Interviewer: The target is a SPOR domain-containing protein from Bacillales.

Target sequence: MIIIDAGHGGKDPGAMAEGVKEKDWNLEVSLHQYEFLKKLGIPCKLTRKTDIDLSPDKRSELVRSSGATVCLSNHFNAGGGSGAEVIHSKYATTAFAKSTADALKKIMPVRRVFSREGANGKDYYYMHRLTGQVETLIIEYGFLDSAVDRKKLNVRSYRFQLAEEAALAAVRYTKGNLTSSVYFVQSGAYKEKSRAEQLCEELKKKGYDAFVKQEG

Starting minibinder: MRDDDGESDDDLSPDEQIEKFLRAFVEGLPYFFTNLSRQLKNGVITPEQAEEEVEEFLERQLKKLRKYIAKR

Co-folded model of the target and the binder:
């Protein structure tokens, strides 16, 4: 089971740049990630489904008590850099963070995979310190104040692709050698995107769940 | 993202930092090895990869300890 955490919320906007509040993009990608995993039959939860305040104590308690194996804490960065970051506990193995970074690298540069020590030899971030047995990643899907990142991040479907890659990495990490599989029904294959989009819209109008995926 | 505890090492002597680091290291071992054992049981990693994870973990901790000692 995967718990999804939309960072910040309510009175805490997170980073702000170019007319965007981080909390809003965090929520949007987290809601998408939740629906994506549900459609795949993967048990998952959210720390918040709306724009509410979540104190560090309440947020970490929701994760700690969730019954989840892992947590994806979704964020967008600021401060003059570019590229994604994946942050793990200093007490975690590196496998989850590295495999998540590898998944993100398919569509966005990953600038760092790291842990950060805070006071008293403990993790700097409360999402690592206070989430108990739940292995938590903090994922920064790029910089809100980077012109380079914003060219792609401004596209909503691009942000959703990033969230989907992180979710799939979490599924692979938690399922291991289990016999469970995710099955897709492929309804068509086209060289031109517009033709795939046309079929997708026709299927949606008929009440089917459908999406376009680019291969290669 | 800010540490919500508000605690800082700024007020600690180097010897106090070493003691707290060693204490935190011991407290983190169950988390590390419980997760490592789960990964092995579930076939997420091989025993060779588990060895690499242990080596890398210990090297990170030792490197940090050496930095605290150097502050003395």
């Amino acid at each position: 089971m995967i718990i999804i955490d939309a960072g910040h919320g309510g009175k805490d906007p997170g980073a702000m740049a170019e007319g965007v509040k981080e909390k809003d993009w965090n929520l949007e990608v987290s809601l998408h990630q939740y629906e994506f995993l549900k459609k795949l039959g993967i048990p998952c939860k959210l720390t918040r489904k709306t724009d509410i305040d979540l104190s560090p104590d309440k947020r970490s308690e929701l994760v700690r008590s969730s019954g989840a194996t892992v947590c994806l804490s979704n964020h967008f960065n600021a401060g003059g850099g570019s590229g994604a970051e994946v942050i793990h506990s200093k007490y975690a193995t590196t496998a989850f963070a590295k495999s998540t970074a590898d998944a993100l690298k398919k569509i966005m540069p990953v600038r760092r995979v790291f842990s950060r020590e805070g006071a008293n030899g403990k993790d700097y971030y409360y999402m690592h310190r206070l989430t108990g047995q739940v292995e938590t990643l903090i994922i920064e899907y790029g910089f809100l104040d980077s012109a380079v990142d914003r060219k792609k991040l401004n596209v909503r479907s691009y942000r959703f692709q990033l969230a989907e890659e992180a979710a799939l990495a979490a599924v692979r990490y938690t399922k291991g050698n289990l016999t469970s599989s995710v099955y897709f029904v492929q309804s068509g294959a086209y060289k031109e995107k517009s033709r795939a989009e046309q079929l997708c819209e026709e299927l949606k109008k008929k009440g089917y769940d459908a999406f376009v995926k680019q291969e290669g | 993202m800010r540490d919500d505890d508000g605690e800082s090492d700024d007020d600690l002597s180097p010897d106090e930092q070493i003691e707290k680091f060693l204490r935190a290291f011991v407290e983190g071992l169950p988390y590390f090895f419980t997760n490592l054992s789960r990964q092995l049981k579930n076939g997420v990693i091989t025993p060779e990869q588990a060895e690499e994870e242990v080596e890398e973990f210990l090297e990170r901790q030792l490197k940090k300890l050496r930095k605290y000692i150097a502050k003395r």

Designer: All structures and binding outcomes here are computed, and none comes from a measurement.

Interviewer: What does Met1Val do? The binder's Met1 rests against the target's His75, Tyr125 and Ile138.

Designer: Predicted affinity holds steady, so the starting design remains the baseline. Valine reaches the same three residues, which suggests that a shorter hydrophobic side chain is enough here.

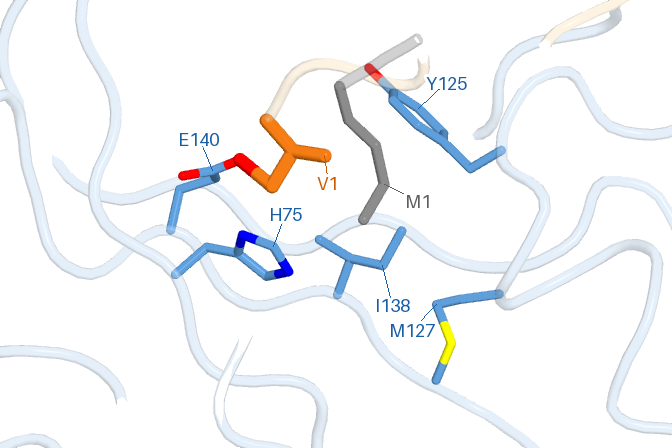
Met1Val beside the target's His75, Tyr125 and Ile138, with the old side chain gray, the new one orange and target residues blue. Only one of the repeated predictions is pictured each time, with dashes for its possible hydrogen bonds; the text goes by what most predictions agree on, which may be fewer bonds.

Interviewer: And Asn35Gln, in the binder's first helix? Asn35 only grazes the target's Gln133 and Glu135.

Designer: The calculation favors it, and it becomes the baseline. Gln35 lies against the target's Ala92 and Glu135 and hydrogen bonds to both the backbone and side chain of Thr93. The extra methylene probably brings the amide within reach of those partners.

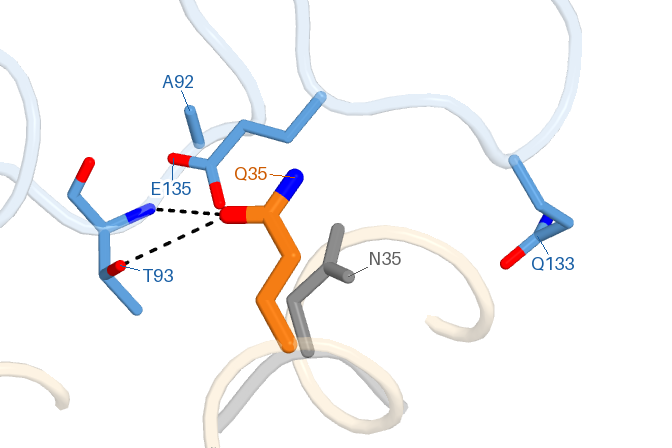
Asn35Gln with the target's Ala92, Thr93, Gln133 and Glu135.

Interviewer: Lys64Asp reverses a charge in the second helix, where Lys64 forms a salt bridge with the target's Glu117. What happens?

Designer: Predicted affinity rises, and the mutation is carried forward. Asp64 pairs with the target's Lys90 instead, though it sits close to the like charge of Glu117. The binder's Phe21 also settles against the target's Asn120 and Gly121, while its Glu7 and Asp9 lose hydrogen bonds to Asn120. The new pairing may outweigh the repulsion, especially as the binder's Lys67 can compensate Glu117.

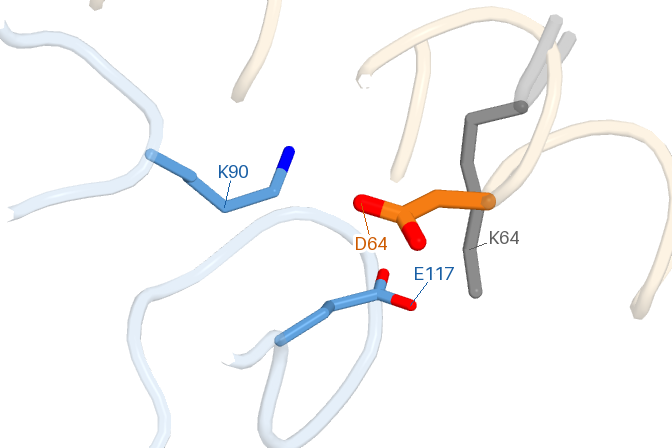
Lys64Asp with the target's Lys90 and Glu117.

Interviewer: What about Gly28Asn? In the first helix, Gly28 has only a faint contact with the target's Tyr91.

Designer: The calculation is indifferent, and the baseline stays. Asn28 leans on Tyr91, but a salt bridge to the target's Arg129 and a hydrogen bond to its Glu135 disappear elsewhere, perhaps cancelling any benefit.

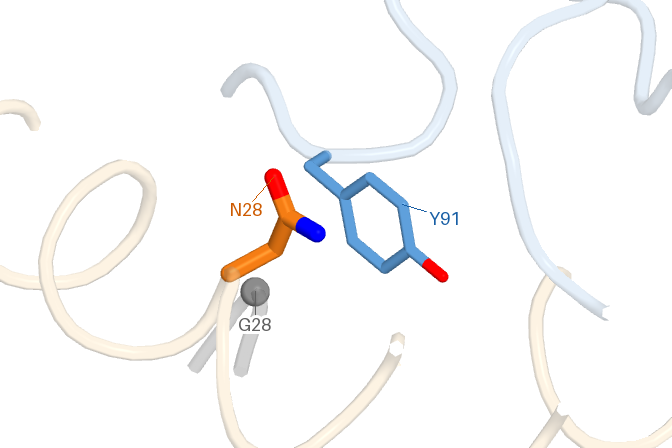
Gly28Asn with the target's Tyr91.

Interviewer: How does Lys67Tyr fare? Lys67, in the second helix, makes a salt bridge to the target's Glu117.

Designer: This variant is less likely to bind, by the model, and is dropped. Tyr67 finds no lasting partner, and the binder's neighboring Tyr68 stops nestling against Glu117. A positive charge seems useful beside that glutamate, particularly with the binder's Asp64 nearby.

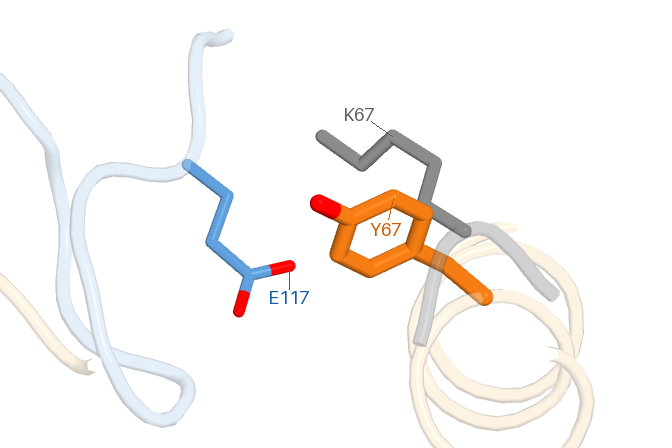
Lys67Tyr with the target's Glu117.

Interviewer: Take Leu12Thr/Leu36Phe/Asp64Glu. The loop residue Leu12 brushes the target's Asn120, Leu36 rests on its Thr93, and Asp64 pairs with its Lys90.

Designer: Predicted affinity falls, so the baseline stands. Thr12 makes no stable contact, and Phe36 still meets Thr93. Glu64 loses the Lys90 salt bridge while staying near the target's Glu117. Repulsion without compensation is a plausible cause, but three simultaneous mutations leave the blame uncertain.

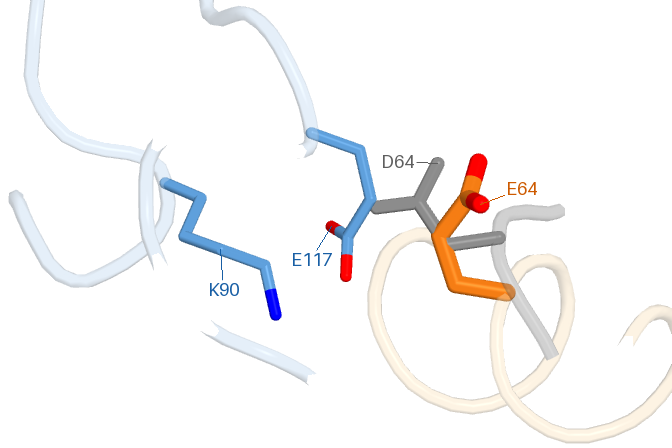
Asp64Glu with the target's Lys90 and Glu117.

Interviewer: Tyr68Phe removes a hydroxyl. Tyr68 lies against the target's Glu117 and hydrogen bonds to it and to the backbone of Asn120. What is the result?

Designer: The calculation strongly disfavors it, and Tyr68 stays. Phenylalanine keeps the ring contact with Glu117 but makes neither hydrogen bond, and the binder's Phe21 loses touch with Asn120. The hydroxyl appears to pin the end of the second helix to this target loop, which a bare ring cannot do.

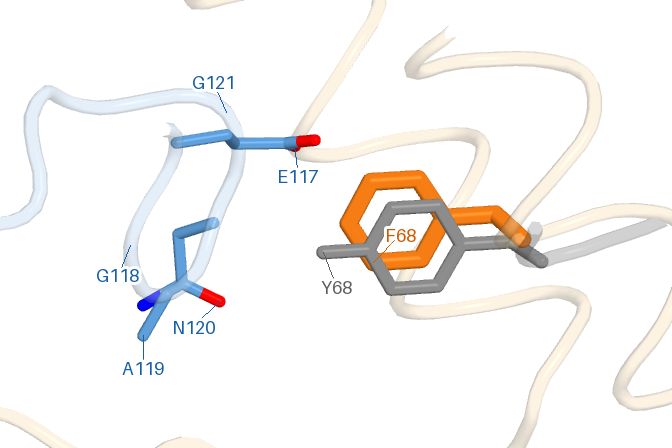
Tyr68Phe with the target's loop from Glu117 to Gly121.

Interviewer: And Gln61Asn? From the second helix, Gln61 hydrogen bonds to both the backbone and side chain of the target's Lys90.

Designer: The variant is about as likely to bind, by the model, and is not adopted. The shorter amide keeps the side-chain bond and gives up the backbone one, which therefore looks dispensable.

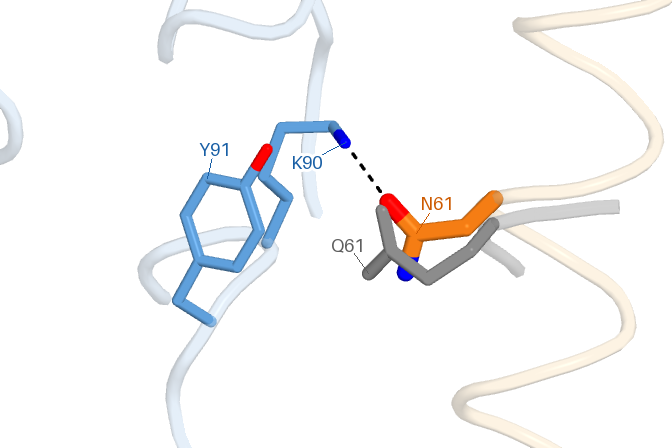
Gln61Asn with the target's Lys90 and Tyr91.

Interviewer: Consider Gln17His/Glu56Val/Tyr68Ala. Gln17 skims the target's Asn120, Glu56 forms a salt bridge with its Lys98, and Tyr68 bonds to its Glu117 and Asn120.

Designer: The calculation disfavors the set, and the baseline is kept. His17 remains marginal, Val56 trades the salt bridge for a slight touch on the target's Thr94, and Ala68 has no firm contact. Losing the tyrosine's hydrogen bonds fits the Tyr68Phe result, though it is not isolated here. The contacts don't explain why this drop is smaller.

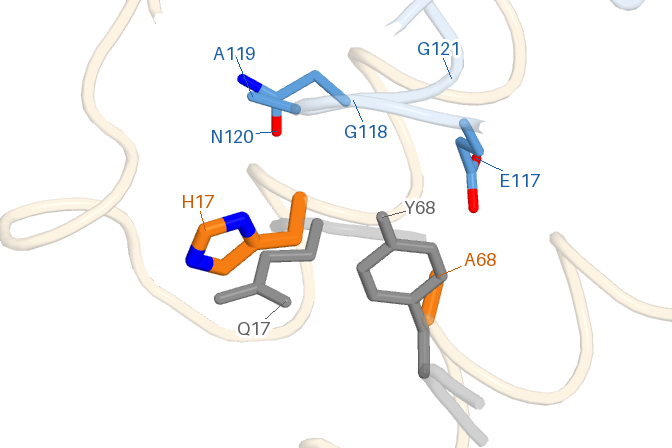
Tyr68Ala and Gln17His with the target's loop from Glu117 to Gly121.

Interviewer: What of Asp4Thr/Phe25Tyr/Gln39Ala? Asp4 has no regular partner, Phe25 grazes the target's Tyr91, and Gln39, in the first helix, hydrogen bonds to its Thr93 and Tyr173.

Designer: Predicted affinity is essentially unchanged, as is the baseline. Thr4 and Tyr25 only brush the target, and Ala39 loses both bonds. The binder's Asn42 gains a backbone hydrogen bond with the target's Asn177, which may compensate. At least in this combination, an amide at 39 is not essential.

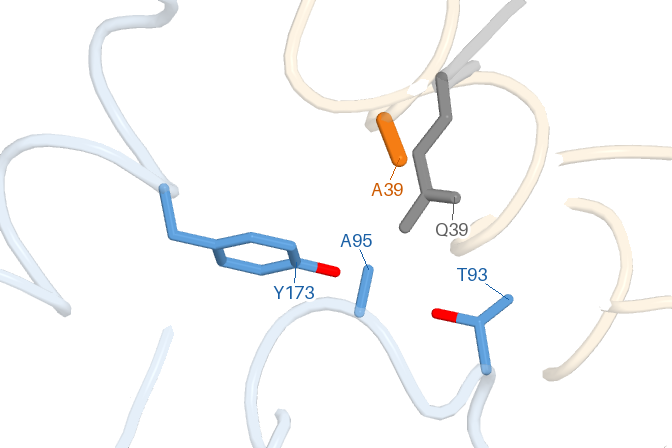
Gln39Ala with the target's Thr93, Ala95 and Tyr173.

Interviewer: How about Gly28Asn/Gln39Asn/Gln61Asn? Gly28 hardly reaches the target's Tyr91, Gln39 bonds to its Thr93 and Tyr173, and Gln61 bonds to its Lys90.

Designer: This variant is more likely to bind, by the model, and all three mutations enter the baseline. Asn28 rests against Tyr91, and Asn61 retains its bond to the Lys90 side chain. Asn39 keeps both hydrogen bonds and now leans on Tyr173, while the binder's Gln35 settles onto Thr93. The shorter amide may let the first helix fit more snugly. Gly28Asn and Gln61Asn are each neutral alone, but Gln39Asn is not tried alone, so the gain belongs to the combination.

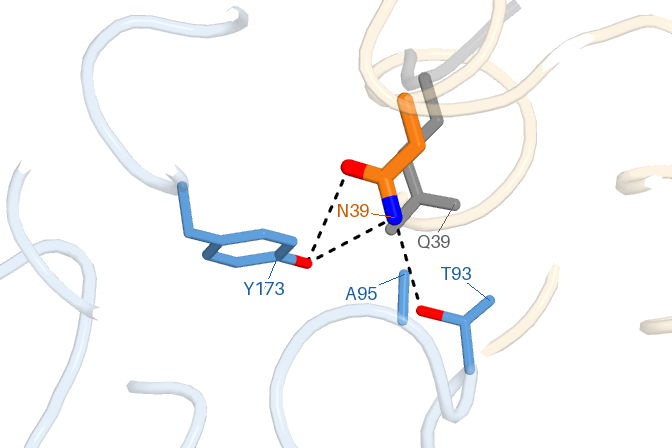
Gln39Asn with the target's Thr93, Ala95 and Tyr173.

Interviewer: Then Asp4Glu/Arg60Tyr/Asn61Val? Asp4 makes no persistent contact, Arg60 hydrogen bonds to the target's backbone at Lys90 and Ala92, and Asn61 bonds to the Lys90 side chain.

Designer: Predicted affinity falls, and the set is discarded. Glu4 just reaches the target's Tyr124, Tyr60 lies against Lys90 without the hydrogen bonds, and Val61 loses its hold. Arginine can donate to several backbone carbonyls at once, and valine's side chain cannot hydrogen bond at all. Stripping polar partners from this target loop probably costs, though neither mutation is isolated.

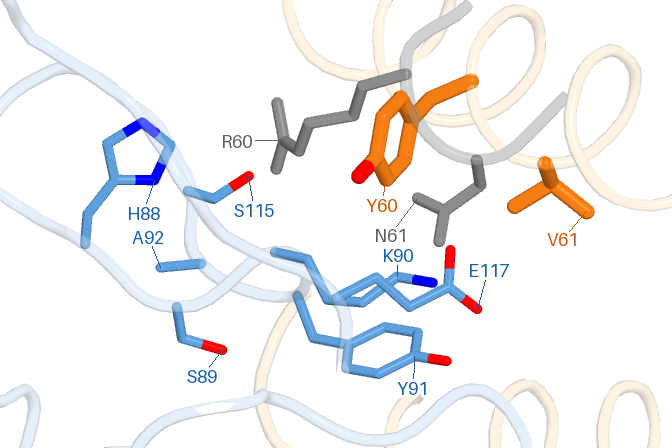
Arg60Tyr and Asn61Val with the target's His88 to Ala92, Ser115 and Glu117.

Interviewer: What does Asp11Gly do? Asp11 sits in the binder's opening loop with no steady target contact.

Designer: The calculation shows no preference, so the baseline remains. Glycine finds no partner either, and neither the lost charge nor the added flexibility seems to matter.

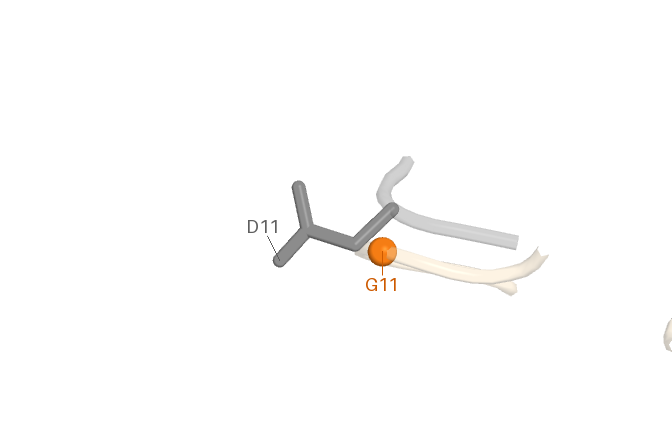
Asp11Gly, with no target residue close enough to be drawn.

Interviewer: And Phe57Leu, where the second helix's Phe57 sits against the target's Tyr91?

Designer: Predicted affinity stays level, and Phe57 is retained. Leucine also meets Tyr91, and the binder's Phe25 joins it there. Hydrophobic bulk apparently serves without an aromatic ring.

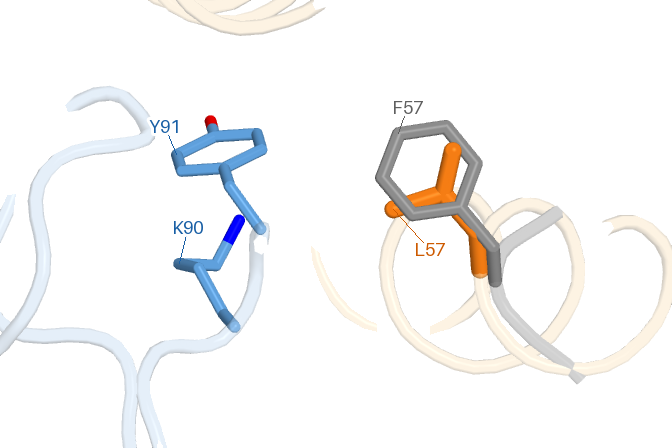
Phe57Leu with the target's Lys90 and Tyr91.

Interviewer: What about Asp5Asn? In this baseline, the loop residue Asp5 only skims the target's Arg129.

Designer: It is neither more nor less likely to bind, by the model, and is set aside. Asn5 moves over to the target's Pro56 and Tyr126, while the binder's Asp4 forms a salt bridge with Arg129. This acidic loop seems able to swap partners at little cost.

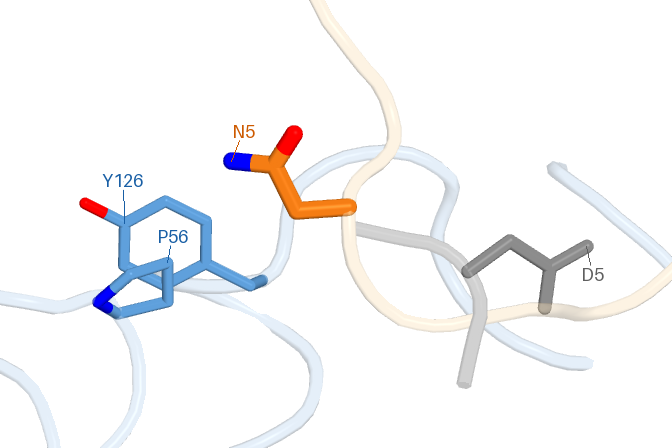
Asp5Asn with the target's Pro56 and Tyr126, the old binder laid onto the new pose.

Interviewer: How does Asp3Glu/Gln17Ser/Leu36Tyr compare? Asp3 touches the target's Tyr124, Gln17 grazes its Asn120, and Leu36 rests on its Thr93.

Designer: The calculation rates it about equal, leaving the baseline in place. Glu3 shifts to the target's His8, Ser17 gains a hydrogen bond to Asn120, and Tyr36 keeps only a light touch on Thr93. Small gains and losses may offset each other.

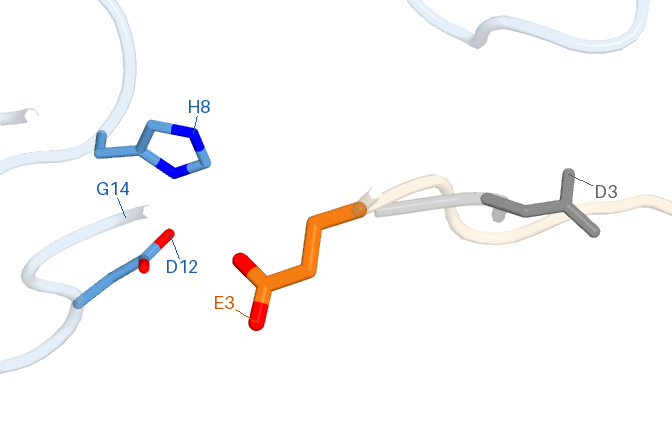
Asp3Glu with the target's His8, Asp12 and Gly14, the old binder laid onto the new pose.

Interviewer: And Ile45Val? Ile45, in the loop between the helices, makes slight contact with the target's Ala95.

Designer: Predicted affinity hardly moves, and isoleucine stays. Valine is just as peripheral, so the missing methyl group probably contributes little.

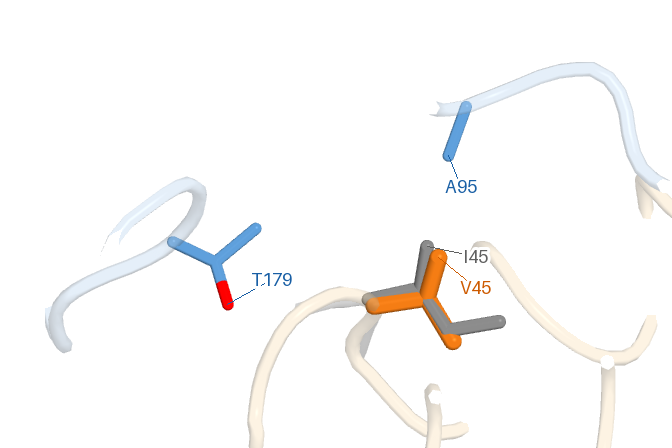
Ile45Val with the target's Ala95 and Thr179.

Interviewer: Which design comes out best overall?

Designer: The one carrying Gly28Asn/Asn35Gln/Gln39Asn/Gln61Asn/Lys64Asp. It is far more likely to bind than the starting design, by the model, and its interface is predicted with confidence.

Final sequence: MRDDDGESDDDLSPDEQIEKFLRAFVENLPYFFTQLSRNLKNGVITPEQAEEEVEEFLERNLKDLRKYIAKR

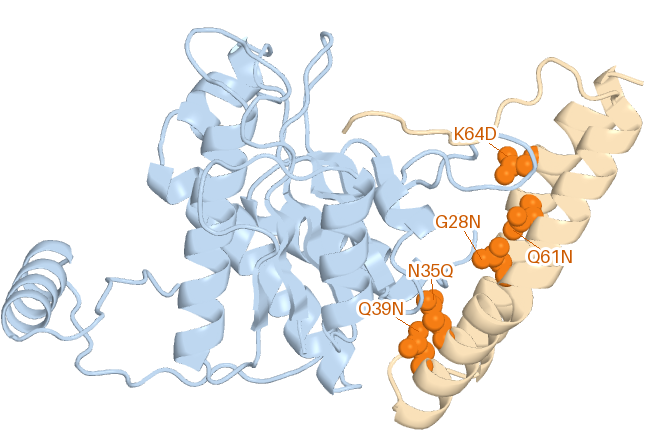
The whole final complex, with the target pale blue, the binder pale orange and side chains that differ from the start as orange spheres.

Interviewer: What does this target want from a binder?

Designer: The predictions favor well-placed polar groups along two target loops. At the loop from Glu117 to Gly121, they favor a tyrosine at binder position 68, with its hydroxyl, and a lysine at 67. At the loop from Lys90 to Thr93, they favor a glutamine at 35 to reach Thr93 and an aspartate at 64 to pair with Lys90. Hydrogen-bonding side chains at 60 and 61, and asparagines at 28, 39 and 61, have support only from combined mutations.

The binder's Tyr31, Phe32 and Phe57 cover the target's Tyr91, with leucine also tolerated at 57. Its Glu53 bonds to the target's Thr94 and the backbone of Ala95. Positions 31, 32 and 53 are never varied, so their importance is inferred from contacts alone.

The predictions argue against removing the hydroxyl at 68 or the charge at 67 and, less certainly, against lengthening the acid at 64 or stripping the donors from 60 and 61. They show little to gain from the mutations tried in the binder's opening loop or at position 45.